Student: The target is bacterial cytidine deaminase: MAGIDRLNDDELIKEALRVLGNAYAPYSRFPVGAVVETEVGVFEGVNVENASYGLTICAERIAIGAAVTAGAREVRTVAVASTSSPPASPCGACRQVIAEFGGGARVLLVNQRGERVETSIEALLPDSFSFDPPPAREGGRS

The starting minibinder is: GEYTMYEILVFFRLRDFEKVDRLLLRIMEEEEIPRHPDYPGAEPPSKNKAMFIMAVDSEEKAERVKRRIREVLEEHGIEDVRVQIVPLVYKTNN

Computed backbone of the complex, before any changes:
Amino acid sequence: MAGIDRLNDDELIKEALRVLGNAYAPYSRFPVGAVVETEVGVFEGVNVENASYGLTICAERIAIGAAVTAGAREVRTVAVASTSSPPASPCGACRQVIAEFGGGARVLLVNQRGERVETSIEALLPDSFSFDPPPAREGGRS
Amino acid sequence: GEYTMYEILVFFRLRDFEKVDRLLLRIMEEEEIPRHPDYPGAEPPSKNKAMFIMAVDSEEKAERVKRRIREVLEEHGIEDVRVQIVPLVYKTNN
């Protein structure tokens, strides 16, 4: 659903659950769908696995890649849908990528059973001493 | 209803990747903590840093496992380790 400007939390969750069915996860058999809300619109992703695990791309990174391709610089909400109970949280690489574009981003974790978590990237990455700060937007250097 | 899971996040130097990964997987096995399909082991989240995520279902266990992680890694000479507990509150449809 690229191009929709704003969705509420329930709509973001519904879209993440919908796209999850398109995931390419033959190796783990663990499909994940993600939807990101940004200042320029809403973008989707699913995990795309590769036989070489280092080449696997998580759903969140694909969604953020689509968003940045469309000009986004501020990720406001990330909804992540999976089939596990409890719902999966982002992997460490995905947490780092979310933090790069949205240090205040809300993160919604859901599964097909209706379980959900409402949290934030700050909570999921609670120690700034362990990571470099997100870069300031260019042209507006802090 | 609600229930809480407690993620234990371990941040450590990339140079210690193989050793820390092995030690943390052993702790998980001994503590009967299931591996997560999206983060089955240590992963490099930035240039020279790495992260390991596990989750448990009680705060008491999270605090005990955190202490054990610190003790085991220190015993093996691993420096610059940070361990954080992140509560995740899951809401259900009842």
């Amino acid at each position: 659903m690229a191009g929709i400007d704003r969705l509420n939390d329930d709509e973001l969750i519904k879209e993440a659950l919908r796209v999850l069915g398109n995931a390419y996860a033959p190796y783990s058999r663990f499909p994940v769908g993600a939807v990101v809300e940004t200042e320029v619109g809403v973008f989707e992703g699913v995990n795309v696995e590769n036989a070489s695990y280092g080449l696997t791309i998580c759903a969140e990174r694909i969604a953020i890649g689509a968003a940045v391709t469309a000009g986004a610089r501020e990720v406001r909400t990330v909804a992540v849908a999976s089939t596990s109970s409890p719902p999966a949280s982002p992997c460490g690489a995905c947490r780092q990528v979310i933090a790069e574009f949205g240090g205040g981003a809300r993160v919604l974790l859901v599964n097909q059973r209706g379980e959900r978590v409402e949290t934030s990237i700050e909570a999921l990455l609670p120690d700034s001493f362990s990571f470099d700060p997100p870069p300031a937007r260019e042209g507006g250097r802090s | 209803g609600e229930y809480t899971m407690y993620e234990i996040l371990v941040f450590f130097r990339l140079r210690d990747f193989e050793k820390v990964d092995r030690l943390l997987l052993r702790i998980m096995e001994e503590e009967e903590i299931p591996r997560h399909p999206d983060y089955p082991g240590a992963e490099p989240p930035s240039k020279n840093k790495a992260m390991f995520i596990m989750a448990v279902d009680s705060e008491e266990k999270a605090e005990r496992v955190k202490r054990r992680i610190r003790e085991v890694l220190e015993e093996h000479g691993i420096e610059d380790v940070r361990v954080q507990i992140v509560p995740l509150v899951y809401k259900t449809n009842n």

Tutor: Every structure and effect described here comes from computational prediction, not measurement.

Student: What does K49V+I53S do to the binder?

Tutor: Predicted binding is far weaker. Binder I53 rests against target C91 and R95, while K49 only grazes the target. Losing the isoleucine may matter more, but the mutations come together and the variant has no reliable pose.

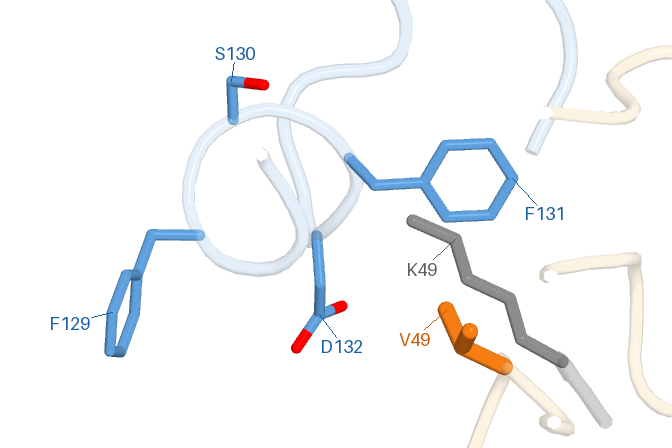
K49V near target F129 and F131, with the old side chain gray, the new one orange and target residues blue. Only one of the repeated predictions is pictured each time, with dashes for its possible hydrogen bonds; the description keeps to bonds found in a majority of the models.

Student: And M5I+E43D?

Tutor: Computed binding hardly moves. Isoleucine keeps the contact with target P86, and the shorter aspartate still touches target C91 and hydrogen-bonds to G92's backbone. The start remains the reference, the design each step builds on.

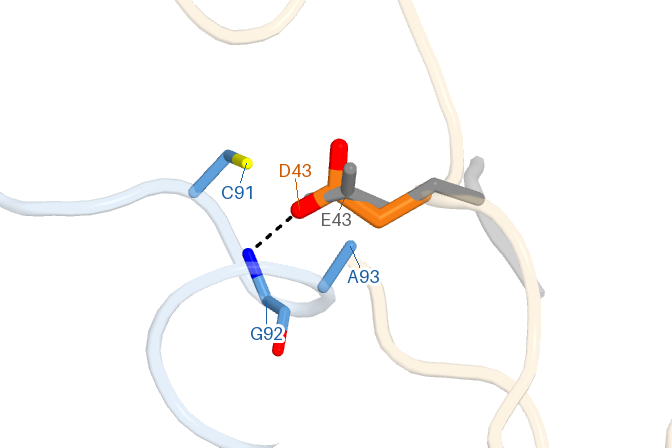
E43D beside target C91, G92 and A93.

Student: What about P45E, in the binder's second strand?

Tutor: Predicted binding is about the same, so the reference stays. Glutamate keeps proline's contact with target Q96 but loses F131, which seems dispensable here.

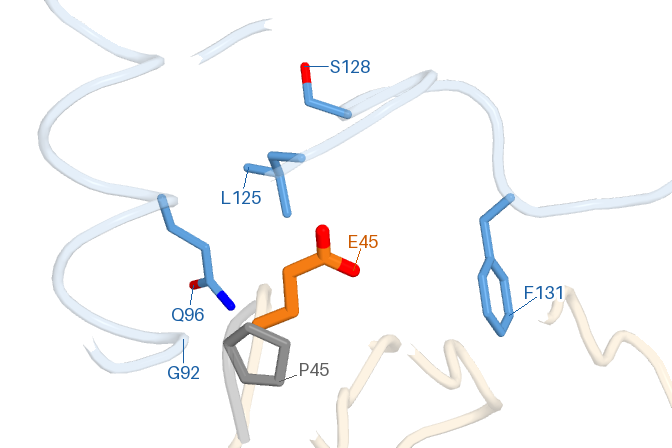
P45E near target Q96 and F131.

Student: How does E43Q+L88Q fare?

Tutor: It is predicted to destabilize the complex greatly, and the binder cannot be placed with confidence. Position 43 loses its charge beside target G92, while a polar group replaces the leucine lying against target T119 and L124. Either could be responsible.

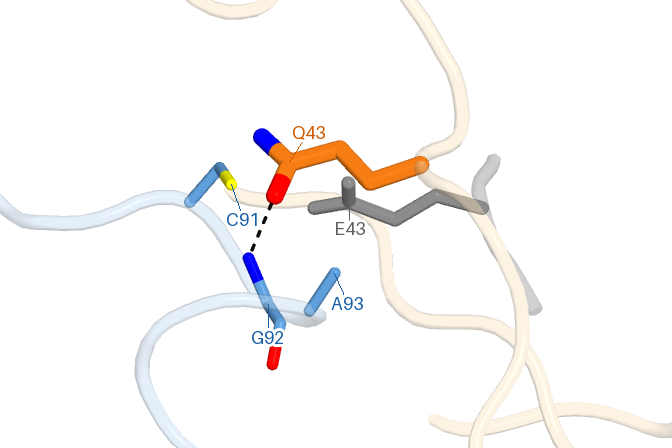
E43Q beside target C91, G92 and A93.

Student: What does D38R do?

Tutor: Predicted binding is stronger. In this binder loop, aspartate touches only target F30. Arginine also reaches target V32 and A88 and forms a salt bridge with E60, so both length and positive charge probably help. This becomes the reference.

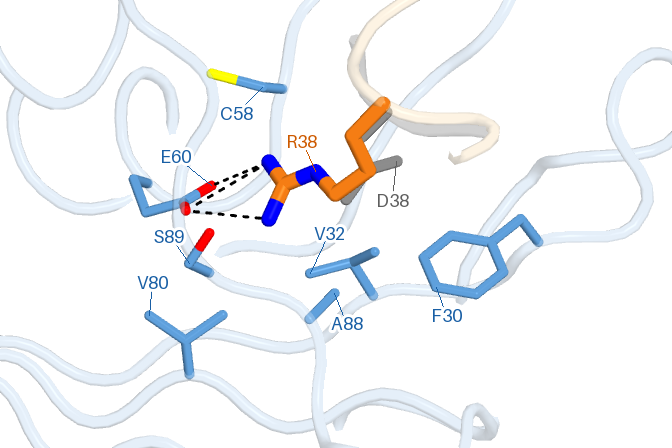
D38R among target F30, V32, E60 and A88.

Student: And Y39I+I53D?

Tutor: Computed binding goes down sharply, leaving no dependable pose. Binder Y39 hydrogen-bonds to target S89, P90 and R95, which isoleucine's side chain cannot do. Aspartate also removes I53's nonpolar contact with target R95. Both losses plausibly contribute.

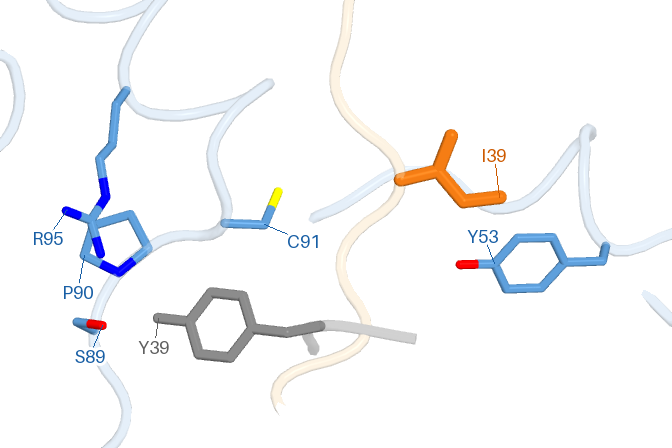
Y39I, laid onto the earlier design's pose, near target S89, P90 and R95.

Student: What happens with F11Y+R38H?

Tutor: Predicted binding is weaker. Tyrosine keeps target F129 and adds L125. Histidine touches target F30, V32 and N47 but lacks the salt bridge to E60, a likely cost, though this step cannot separate the mutations.

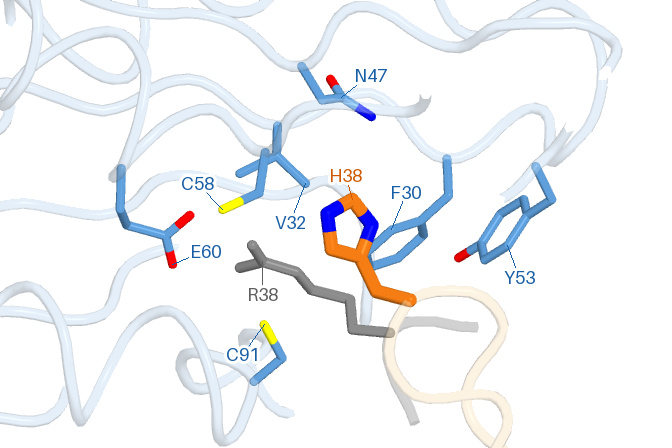
R38H near target F30, V32, N47 and E60.

Student: And F11Y+N93D?

Tutor: Computed binding goes down. Tyrosine trades target F129 for L125, and binder L9 loses target P126. Position 93 only brushes target G114 either way, so suspicion falls on the added hydroxyl, without proof.

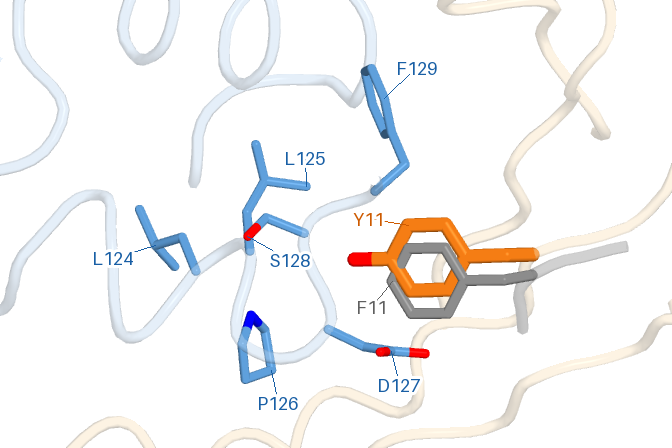
F11Y near target L125, P126 and F129.

Student: What about Y90E, in the fourth strand?

Tutor: It is predicted to destabilize the complex. Tyrosine lies against target P86, P87 and V117 and hydrogen-bonds to P87's backbone. Glutamate finds no lasting partner, presumably because charge suits this nonpolar patch poorly. Binder V89 takes over part of the patch, while Y3 loses its contacts.

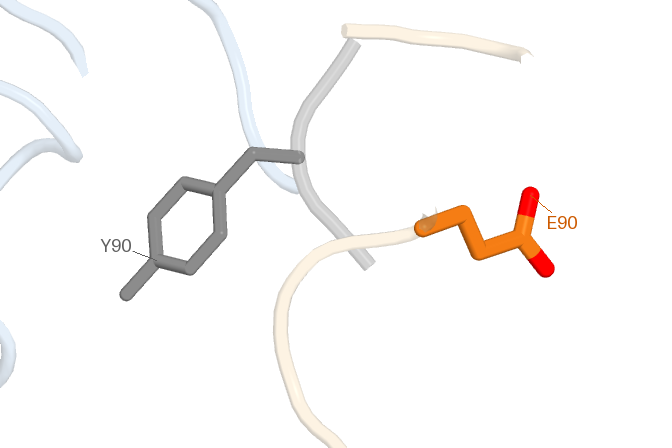
Y90E, with the old binder laid onto the new pose and no target residue near enough to draw.

Student: How does F11Y+R38V compare?

Tutor: Predicted binding is weaker than the reference's. Tyrosine again adds target L125, but valine retains only target F30, giving up V32, A88 and the E60 salt bridge. That fits a need for reach and charge, although F11Y may share the blame.

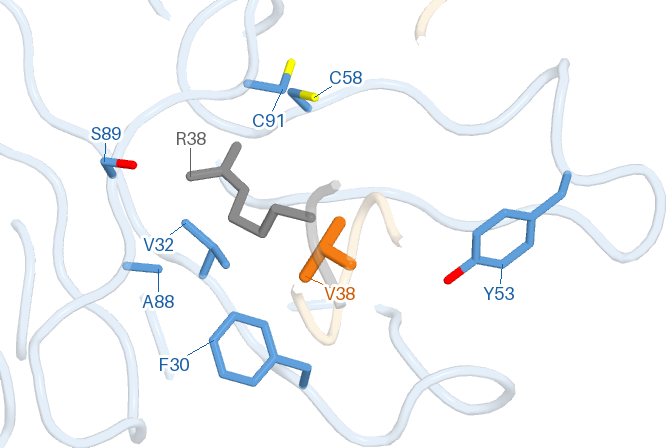
R38V near target F30, V32 and A88.

Student: And F11Y+R38P?

Tutor: Computed binding goes down steeply, with no trustworthy pose to inspect. Proline cannot replace arginine's bridge to target E60, and its rigid backbone might also distort the binder loop.

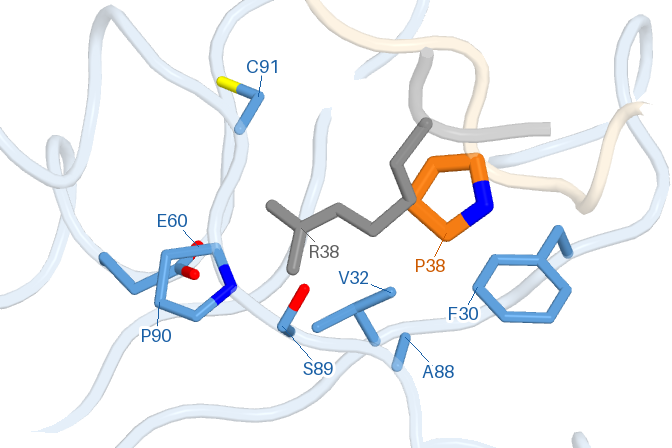
R38P near target F30, E60 and A88.

Student: What comes of E7V+R82K?

Tutor: The pair is predicted to destabilize the complex severely, and the binder's placement becomes uncertain. Binder E7 hydrogen-bonds to target S89 and pairs with R95's charge, and valine can do neither. That seems the likelier cause, since R82K keeps its charge and R82 only skims the target.

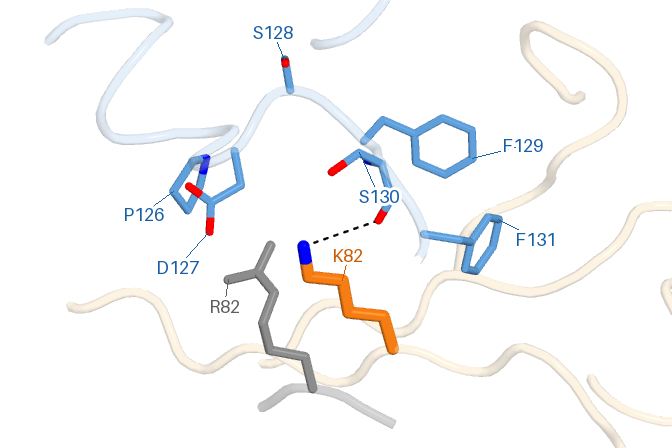
R82K near target P126, D127, S128 and F129.

Student: What about P45Q+Y90L?

Tutor: Computed binding goes up, and both mutations enter the reference. Binder P45 has no steady contact going into this step, whereas glutamine hydrogen-bonds to target G92's backbone. Leucine gives up tyrosine's hydrogen bond but nestles against target P87, E115 and V117. Neither earns the credit alone.

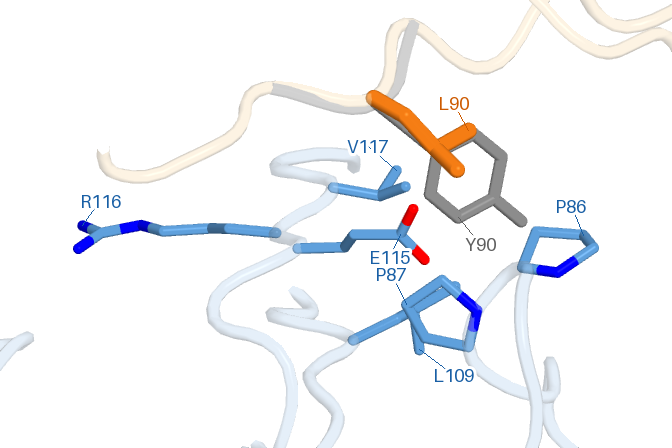
Y90L among target P86, P87, E115 and V117.

Student: And L90K?

Tutor: Predicted binding is weaker. Lysine keeps none of leucine's contacts, and the backbone hydrogen bonds from binder K91 and N93 to target R116 and G114 disappear. Both charges now fare poorly here, suggesting that a hydrophobic side chain anchors this strand.

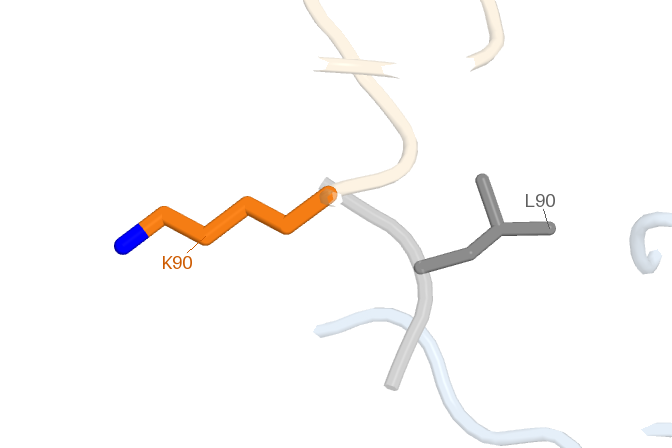
L90K, with the old binder laid onto the new pose and no target residue near enough to draw.

Student: What does F11W do?

Tutor: It is predicted to destabilize the complex. Phenylalanine touches target L125, P126 and F129. Tryptophan keeps L125 and reaches F131 but loses the others, and binder L9 leaves target P126. The larger ring probably fits less well.

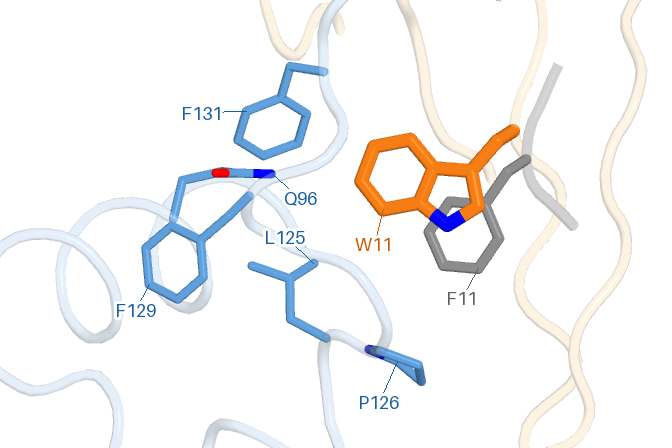
F11W near target L125, P126, F129 and F131.

Student: How about L88R+K91F?

Tutor: Predicted binding is much weaker. Leucine sits against target V117 and T119. Arginine instead touches target L124 and hydrogen-bonds to S89, but brings its positive charge close to R95. Repulsion is a plausible cause, especially as position 91 keeps its backbone bond to target R116.

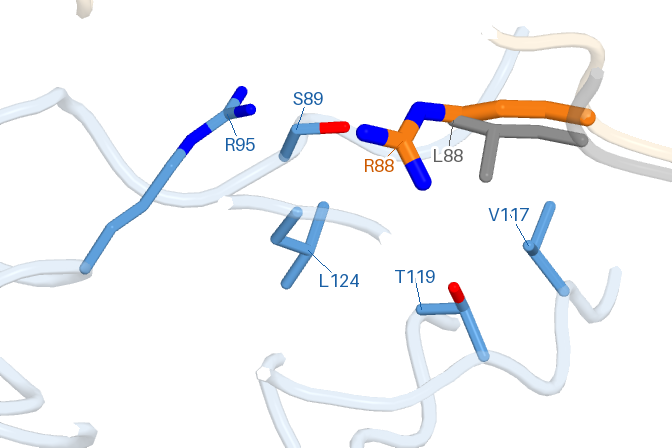
L88R near target S89, R95, V117 and L124.

Student: And L9F, in the first strand?

Tutor: Computed binding goes down a long way. Leucine touches target P126, whereas phenylalanine moves to R95 and L124. Binder H36, E43 and Q45 each lose a contact, so despite new ones with target Q96, the extra bulk seems to disturb the wider fit.

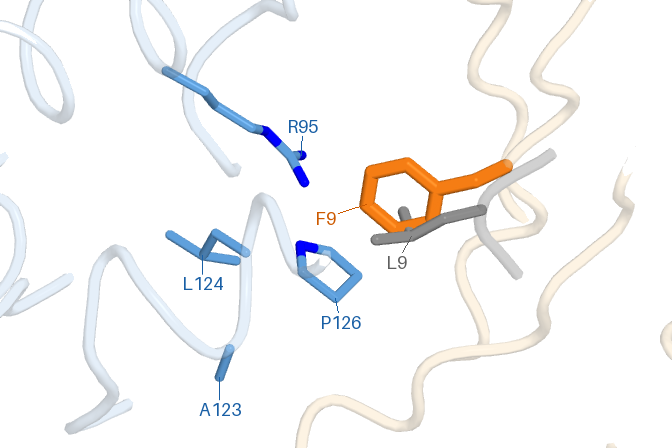
L9F near target R95, L124 and P126.

Student: What happens with Q45I+Q84H?

Tutor: The pair is predicted to stabilize the complex and becomes the reference. Isoleucine swaps the hydrogen bond to target G92 for packing against it, histidine keeps the contact with target P126, and binder I53 gains target C91. Closer packing may help, but these small changes do not clearly explain the gain.

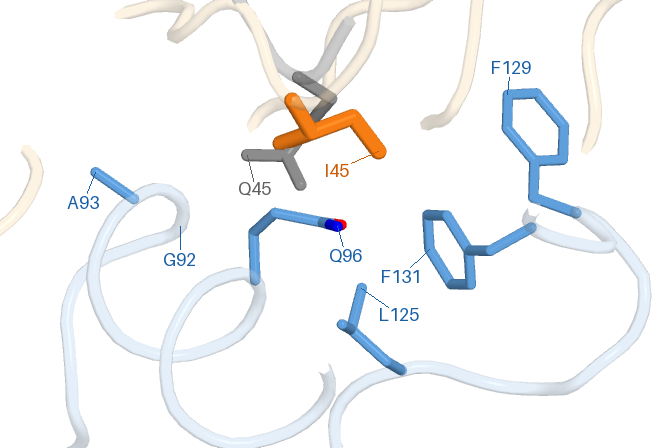
Q45I near target G92, A93 and Q96.

Student: Which design ranks highest overall?

Tutor: That one, with far stronger predicted binding than the start. It carries D38R+P45I+Q84H+Y90L: GEYTMYEILVFFRLRDFEKVDRLLLRIMEEEEIPRHPRYPGAEPISKNKAMFIMAVDSEEKAERVKRRIREVLEEHGIEDVRVHIVPLVLKTNN

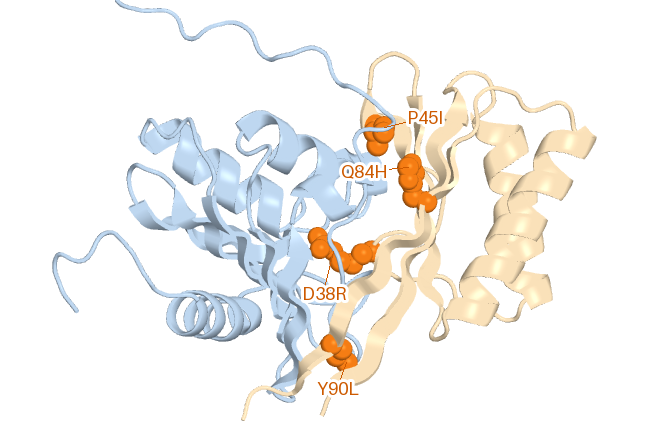
The final complex, with the target pale blue, the binder pale orange and side chains that differ from the start as orange spheres.

Student: So what does this target want from a binder?

Tutor: The predictions favor a long, positive side chain at binder position 38, reaching target E60, and a hydrophobic one at 90, against target P87 and V117, beside the backbone pairing with R116. Near target P126, they prefer the binder's L9 and F11 to bulkier replacements.

Paired mutations suggest, less firmly, keeping binder E7, Y39 and I53 around target S89 to R95, and binder L88 against target T119. Position 43 accepts either acid, and 45 tolerates varied side chains. The predictions argue against charge at 90, positive charge near target R95, shorter side chains or proline at 38, and polar replacements at 53 or 88.